A nanobody against a FeoA-like domain

The target was a ferrous iron transporter FeoA-like domain-containing protein from Thermodesulfobacteriota.

Target sequence: MENTHHQHLPPAFPLAMATEGESVRIVSLRQGRKIQEKLLSMGIKVNDKIEVIHRQGKGAILIAKGSNRYAFGGGMALKIEVTREN

Starting nanobody: QVQLVQSGGGLVQAGGSLRLSCAASVRISGIYALGWYRQAPGKQRELVADIYNDGGTSYADSGKGRFTISRDNAKNTVYLQMNRLKPEDTAVYYCHAVKFGEISPQAWGQGTQVTVSS

A model of the two together, with the target as the first chain:
């Protein structure tokens, strides 16, 4: 069963729990197909490295991927799982 | 669709000042983050300053203490006041906006050249 040899990743946690200034890697997108398609059309996918730029209110979060910025509101940041890069 | 129209910029001697303006096509109270980035030839676009809907601001180290971002909700406009300009501030400056929303698209202004001569 576990014969796939991959580096053991740190425990995944919701993007909503990342702190400002933190770099994280996307490990899963627990969304319906339409949301996953929207994220892909914006260039956001599993294994992307992102930086948390700002958090506001009840879970709204601004992230950066390279020179691009994206905001996720409400519960969306709870549905994106990430791991720490450092 | 947020449209961002920039004004200001130009040529200035080192030590001088410029104010950049960026007018939004929508009420800026509905925009999560407004800010400026810059890109010098052959370099990556980098953050200069952001202002968030909650009033918070963020500045890159390169302009901290010299640059001030502000917004005027009545005019749907964000400003970057740049003082004590240095030749290394020479770049194309882009206004940037990210709306509130479940998944929010971002928008960029057309860019304006700032050239600081020694």
């Amino acid at each position: 069963m576990e014969n796939t040899h991959h580096q053991h990743l740190p425990p995944a946690f919701p993007l909503a729990m990342a702190t400002e200034g933190e770099s994280v890697r996307i490990v899963s997108l627990r969304q319906g197909r339409k949301i996953q398609e929207k994220l892909l059309s914006m260039g956001i996918k599993v294994n992307d490295k992102i930086e948390v730029i700002h958090r506001q209110g009840k879970g709204a979060i601004l992230i950066a991927k390279g020179s691009n910025r994206y905001a996720f509101g409400g519960g969306m940041a709870l549905k994106i799982e990430v791991t720490r890069e450092n | 669709q947020v449209q961002l129209v920039q004004s200001g910029g130009g040529l200035v001697q080192a030590g001088g000042s410029l104010r950049l303006s960026c007018a939004a096509s929508v009420r800026i109270s509905g925009i999560y983050a407004l800010g400026w980035y810059r890109q010098a030839p052959g370099k990556q676009r980098e953050l200069v300053a952001d202002i968030y809907n909650d009033g918070g601001t963020s500045y890159a180290d390169s302009g901290k203490g010299r640059f001030t971002i502000s917004r005027d909700n009545a005019k749907n406009t964000v400003y970057l006041q740049m003082n004590r300009l240095k030749p290394e501030d020479t770049a194309v400056y882009y206004c940037h906006a990210v709306k509130f929303g479940e998944i929010s698209p971002q928008a960029w202004g057309q860019g304006t050249q700032v050239t600081v001569s020694s």

All structures and effects on binding here were computed predictions, not measurements. Numbering runs sequentially along each chain and follows no antibody scheme.

The starting design lay across the target's strands. In CDR1, Tyr32 packed around target His54, Gln56 and Ala60 to Leu62. In CDR2, Asp50 formed a salt bridge with target Arg69, and Tyr52 rested on target His54. CDR3 ran alongside target Ala71 to Gly73, making backbone hydrogen bonds, while its Ile103 reached a helical patch that included target Leu39, Met42 and Met76. Each variant changed binder residues in the working design, the best so far, and was compared with it.

1. Tyr32 to His, Asn53 to His, His96 to Tyr and Ser104 to Val together scored far below the working design. No reliable binding pose emerged. Tyr32 had hydrogen-bonded to target His54 and Gln56, Asn53 had grazed target Gln56, His96 had leaned on target Arg69, and Ser104 had paired with the backbone of target Ala71. With all three loops altered, no single cause could be assigned.

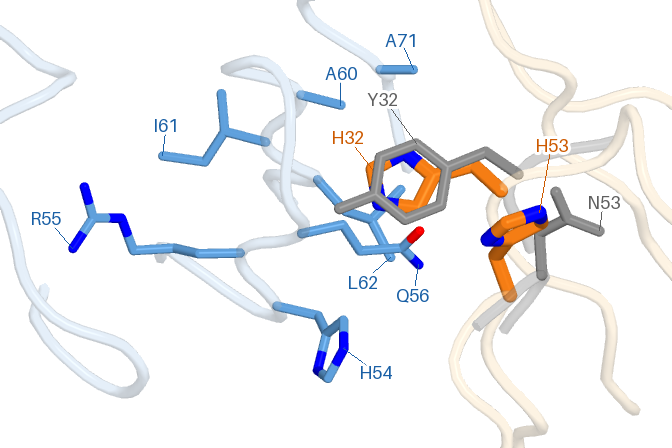
Tyr32 to His and Asn53 to His near target His54, Gln56 and Leu62, with old side chains gray, new ones orange and target residues blue. Only one of the repeated predictions is pictured each time, with dashes for its possible hydrogen bonds; the text goes by what most predictions agree on, which may be fewer bonds.

2. Tyr52 to Phe with Ile103 to Thr had an essentially neutral predicted effect. Phe52 extended its packing from target His54 to Ile53 and Leu62, whereas the smaller, polar Thr103 lost steady contact with the helical patch. A gain and a loss may have cancelled. The starting design was retained.

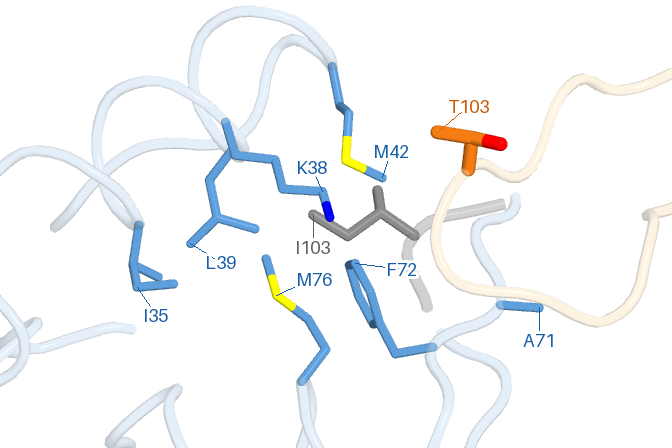
Ile103 to Thr beside target Leu39, Met42, Phe72 and Met76.

3. Ser104 to Val, on its own, was computed to be unfavorable. Serine had made a backbone hydrogen bond to target Ala71, and with valine the complex had no dependable pose. Valine has the same backbone groups, so its branched side chain probably crowded the close approach of the chains.

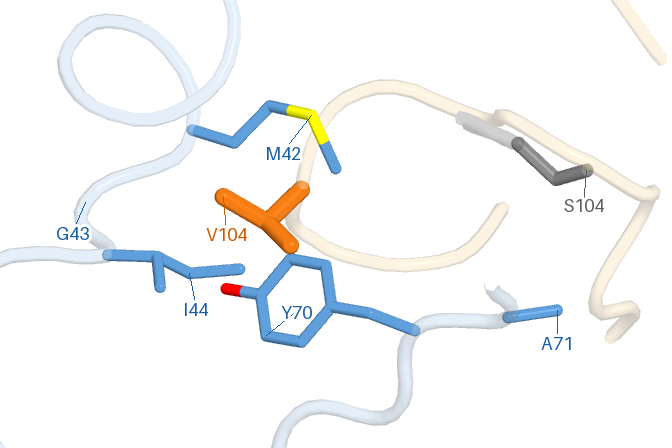
Ser104 to Val, laid onto the earlier design's pose, near target Met42, Tyr70 and Ala71.

4. With Tyr32 to Asn and Gln106 to Thr, the nanobody was predicted to bind worse. Its placement became uncertain. Asparagine could hardly cover the nonpolar surface around target Leu62 as the ring had, and threonine was probably too short for the hydrogen bonds that Gln106, in CDR3, had made to target Asn68 and Arg69. Either loss could have mattered.

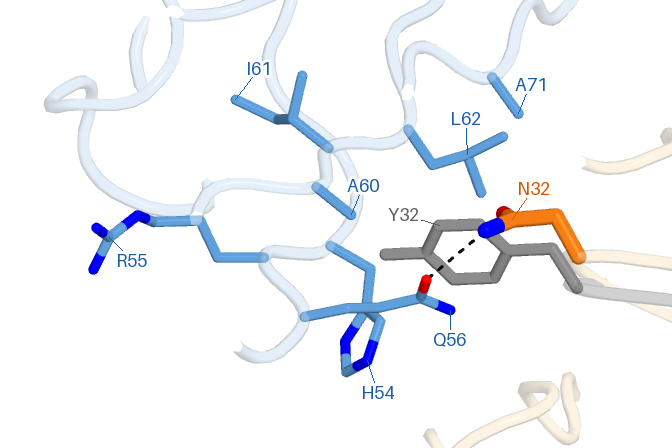
Tyr32 to Asn near target His54, Gln56, Ile61 and Leu62.

5. The predicted effect of Tyr32 to Leu, Tyr52 to Gln and Ile103 to Val was strongly negative. No settled pose was found. The changes removed both aromatic rings that had lain against target His54 and trimmed the side chain on the helical patch. Reduced packing was a plausible cause, though the individual contributions were unresolved.

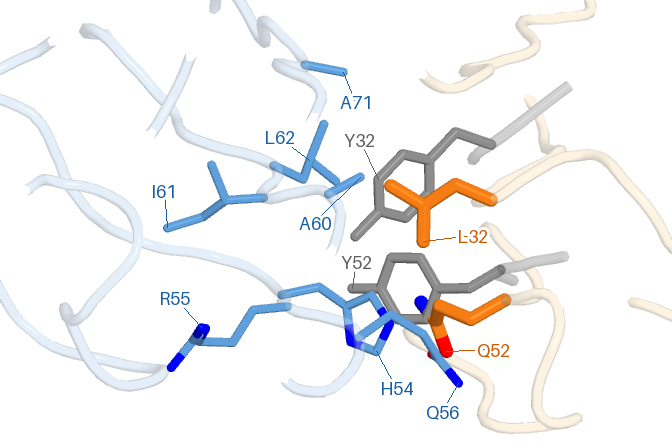
Tyr32 to Leu and Tyr52 to Gln around target His54, Gln56 and Leu62.

6. Gly101 to Pro combined with Ser104 to Leu scored below the working design. The original residues had hydrogen-bonded through their backbones to target Gly73 and Ala71, respectively, and the variant could not be placed reliably. Proline restricts the backbone and lacks an amide hydrogen, while leucine adds bulk, so either might have disturbed this pairing.

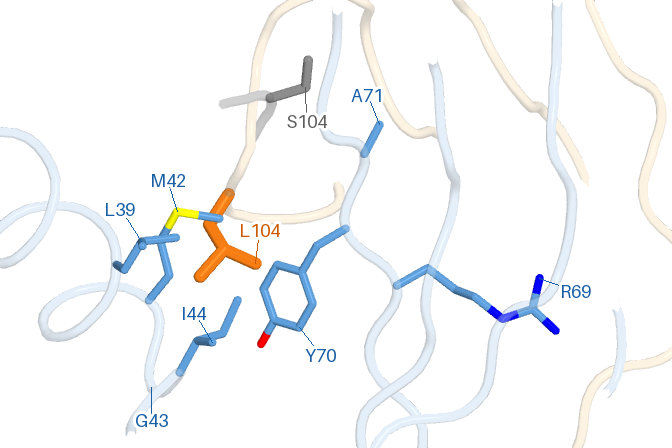
Ser104 to Leu, laid onto the earlier design's pose, near target Met42, Ile44 and Ala71.

7. Asp50 to Leu and Asp54 to Ser were jointly computed to be unfavorable. The binding pose was left undefined. Leucine could not replace the salt bridge to target Arg69, which seemed the likelier cost, although binder Asp54 had also packed against target Gln56.

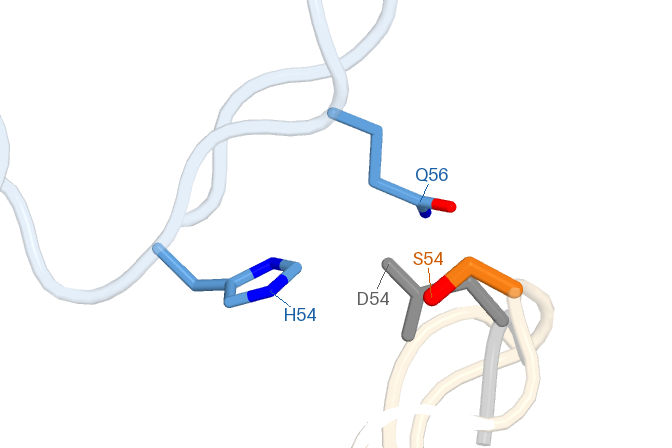
Asp54 to Ser beside target His54 and Gln56.

8. A variant carrying Tyr52 to Asn and Ser104 to Gly was predicted to bind much worse. It gave no trustworthy pose. Asparagine took away the ring that had rested on target His54, and glycine made the backbone opposite target Ala71 more flexible. This variant alone could not separate those effects.

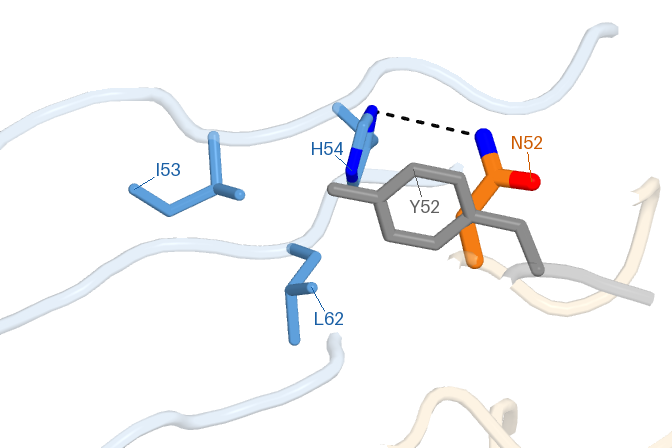
Tyr52 to Asn near target Ile53, His54 and Leu62.

9. Asp50 to Trp had a large negative predicted effect. A bulky, neutral ring replaced the carboxylate that had paired with target Arg69, and the complex no longer had a clear pose. Lost charge pairing, perhaps compounded by crowding, was the likely reason.

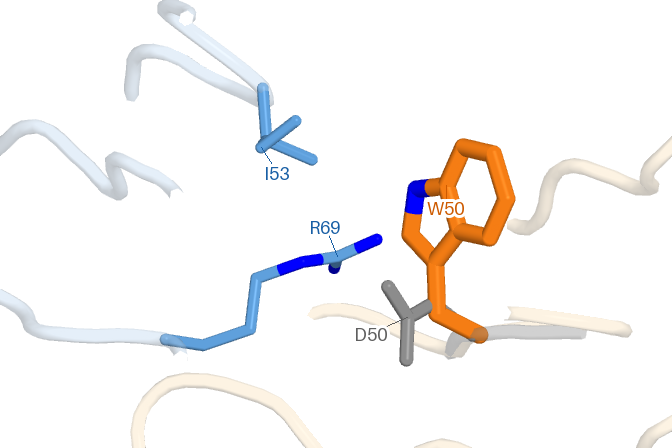
Asp50 to Trp, laid onto the earlier design's pose, near target Ile53 and Arg69.

10. Tyr52 to Phe, this time alone, scored above the working design. Without its hydroxyl, the ring packed on target Ile53 and Leu62 as well as His54, suggesting that this largely nonpolar site preferred a plain aromatic group. Elsewhere, binder Asn53 gained a hydrogen bond to target Gln56, Phe100 reached target Ala60, and Gln106 paired with the backbone of target Arg69. The result implied that Thr103 had offset a gain in variant 2. Phe52 was carried forward.

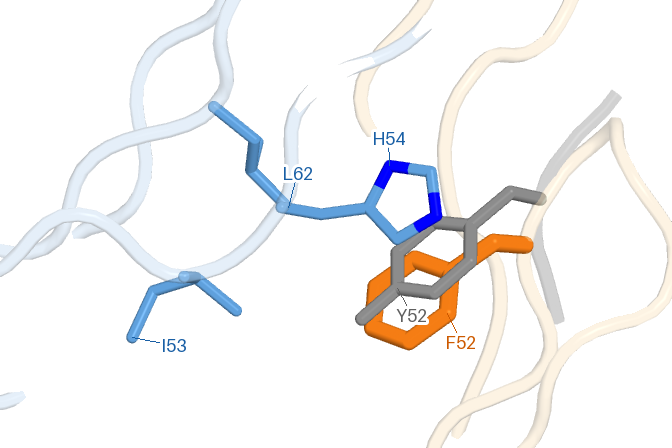
Tyr52 to Phe beside target Ile53, His54 and Leu62.

11. Tyr32 to Ile, Asn53 to Gly and Phe100 to Leu were computed to be favorable as a set. Ile32 gave up tyrosine's hydrogen bonds but still packed on target Gln56, Ala60, Ile61 and Leu62. Gly53 bonded to target Gln56 through its backbone, as binder Asp54 now did too, while Leu100 only brushed the surface that phenylalanine had covered. Smaller side chains may have let CDR2 settle against target Gln56, but no change could be credited individually. All three entered the working design.

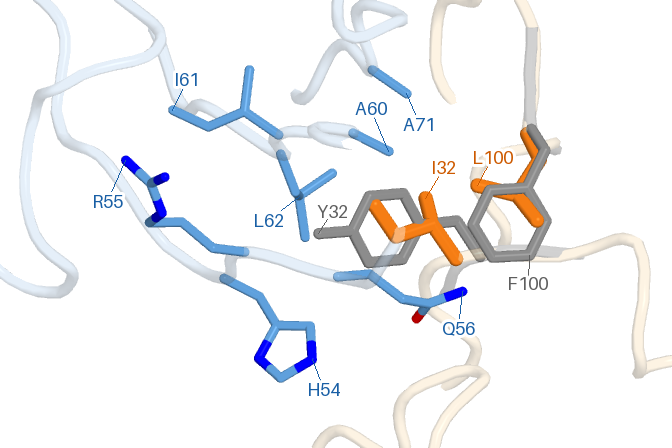
Tyr32 to Ile and Phe100 to Leu near target Gln56, Ala60, Ile61 and Leu62.

12. Asp50 to Gly, Asp54 to Tyr and Pro105 to Ala together scored well below the working design. No convincing pose remained. The changes removed the salt bridge to target Arg69, an aspartate that had hydrogen-bonded to target His54, and a CDR3 proline that had packed on target Met42 and Tyr70. The drop fitted the earlier replacements of Asp50, though the other changes may have contributed.

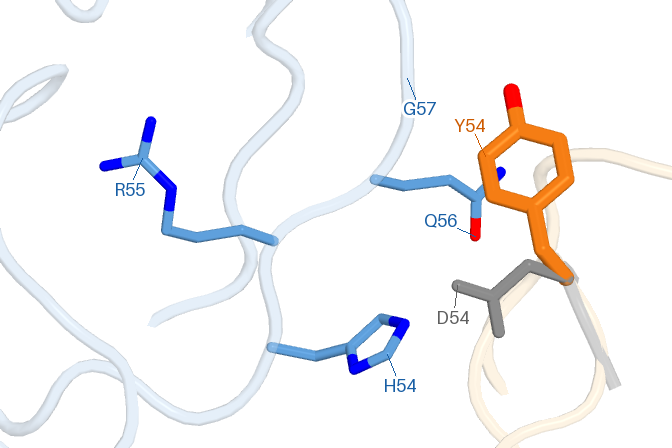
Asp54 to Tyr, laid onto the earlier design's pose, near target His54, Arg55 and Gln56.

13. With Ala33 to Val and Glu102 to Arg, the design was predicted to bind better. In CDR1, valine packed on target Leu62, which alanine had scarcely reached, plausibly filling a small nonpolar gap. Arg102 kept glutamate's backbone bond to target Gly73 and its packing on target Met76, so the contacts showed no role for the charge reversal. Binder Pro105 lost contact with target Tyr70. Both changes were kept.

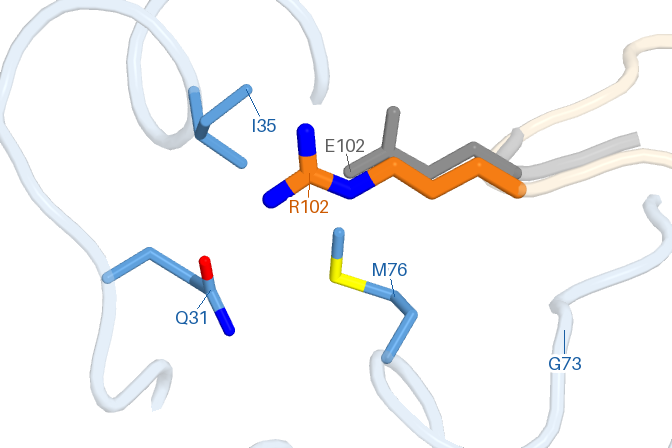
Glu102 to Arg near target Gln31, Ile35, Gly73 and Met76.

14. For Ile31 to His, Ile32 to His, Val33 to Asn and Gly53 to Ser, the predicted effect was sharply negative. The nanobody had no consistent position on the target. A nonpolar stretch of CDR1 had turned polar, which probably suited the surface around target Ile61 and Leu62 poorly. Serine also added a side chain where Gly53 had bonded to target Gln56.

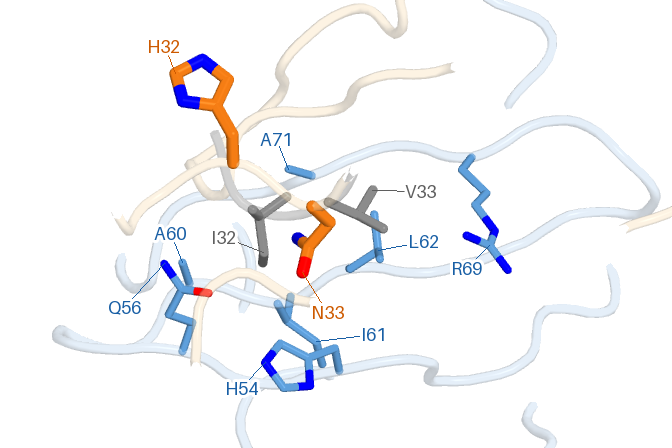
Ile32 to His and Val33 to Asn, laid onto the earlier design's pose, near target Ala60, Ile61 and Leu62.

15. Gly101 to Ala was computed to be unfavorable. The backbone bond to target Gly73 survived, although binder Ile32 lost its packing on target Ala60. The local contacts did not explain the result; the loop may have favored a conformation more accessible to glycine.

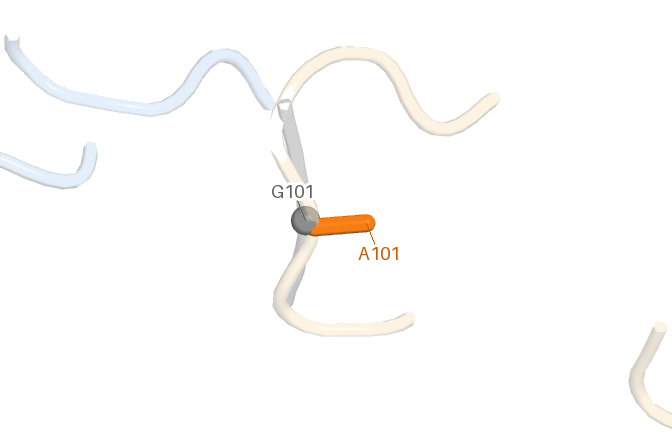
Gly101 to Ala, with no target residue close enough to be drawn.

16. Ile31 to Leu, Gly56 to Arg, Lys99 to Leu and Ser104 to Gly together scored above the working design. In CDR2, where glycine had made no lasting contact, Arg56 formed a salt bridge with target Glu20 and a hydrogen bond to target His54. Leu31 gained a backbone bond to target Gln56, and Leu99, like the lysine, only skimmed target Ala71. Gly104 preserved the backbone pairing with that alanine, which made Asn52 the stronger suspect in variant 8. Elsewhere, Ile32 reached target Ala71, while Asp54 lost its bond to target His54 and framework contacts with target Ser67 and Arg69 lapsed. The new salt bridge was an appealing explanation but was not isolated. All four changes were adopted.

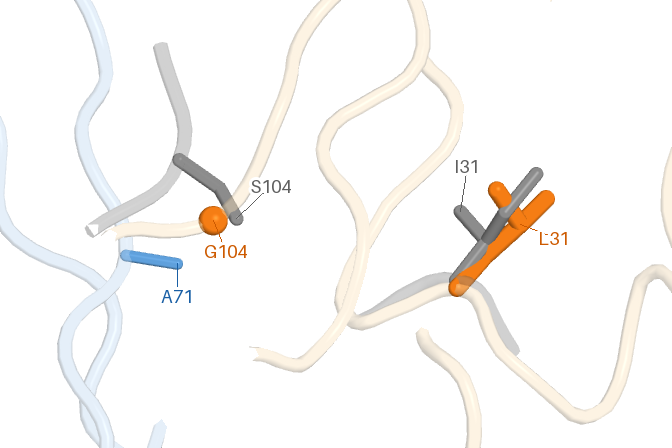
Ser104 to Gly and Ile31 to Leu, with target Ala71 drawn.

17. Arg56 to Lys, Arg102 to Glu and Ile103 to Val gave a variant predicted to bind worse. Despite its positive charge, Lys56 lost the salt bridge to target Glu20 and only grazed target His54, perhaps lacking arginine's reach. Glu102 kept the same contacts, and Val103 still packed on the helical patch, adding target Leu39. Binder Asp54 regained its bond to target His54, while Leu31 lost its bond to target Gln56. The contacts pointed most clearly to Lys56, without proving it responsible.

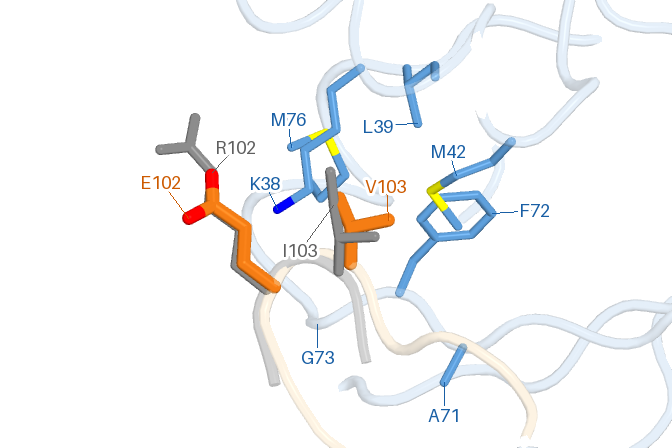
Ile103 to Val and Arg102 to Glu near target Leu39, Met42, Gly73 and Met76.

18. Asp50 to Ser scored far below the working design. Serine still hydrogen-bonded to target Arg69, but the salt bridge was gone, as was the bond from binder Leu31 to target Gln56. Since even a small polar replacement fared poorly, the negative charge itself appeared to matter.

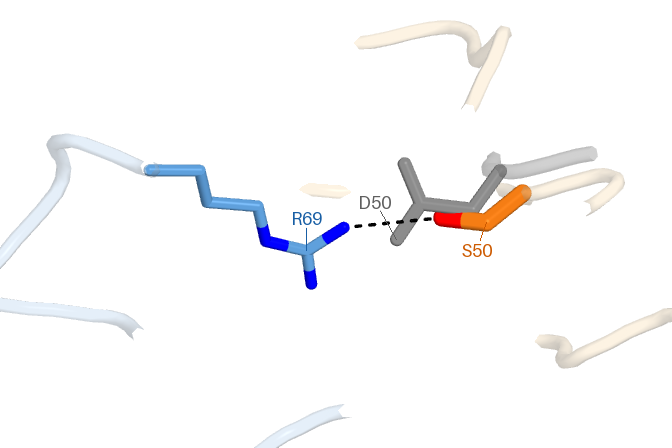
Asp50 to Ser beside target Arg69.

The best design was variant 16, which also carried the changes from variants 10, 11 and 13. It was predicted to bind far better than the starting nanobody, with a confidently modelled interface.

Final sequence: QVQLVQSGGGLVQAGGSLRLSCAASVRISGLIVLGWYRQAPGKQRELVADIFGDGRTSYADSGKGRFTISRDNAKNTVYLQMNRLKPEDTAVYYCHAVLLGRIGPQAWGQGTQVTVSS

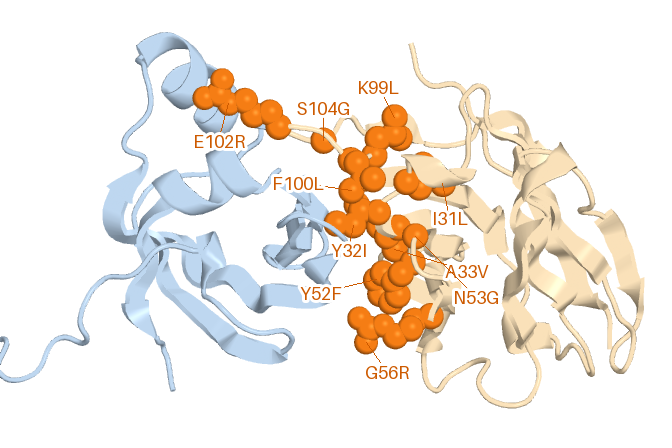
The final complex, with the target pale blue, the binder pale orange and side chains that differ from the start shown as orange spheres.

The predictions favored, most clearly, a negative charge facing target Arg69: every variant that replaced binder Asp50 scored lower. They also favored nonpolar cover for the strands around target Leu62, supplied by Phe52, Ile32 and Val33. Only the phenylalanine was tested alone, and variants that put His, Asn or Gln at these positions all fared poorly, though always alongside other changes. At the edge of this surface, the best design bonded to target Gln56 through the backbones of binder residues 31, 53 and 54, and reached target Glu20 and His54 with Arg56, where lysine did not reproduce the contacts.

In CDR3, the predictions favored backbone pairing with target Ala71 and Gly73, using glycine at binder position 101 and glycine or serine at 104, together with a hydrophobic residue such as Ile103 against target Met42, Phe72 and Met76. They argued against adding bulk at 101 or 104, placing a polar side chain at 103, or giving up the charge at 50.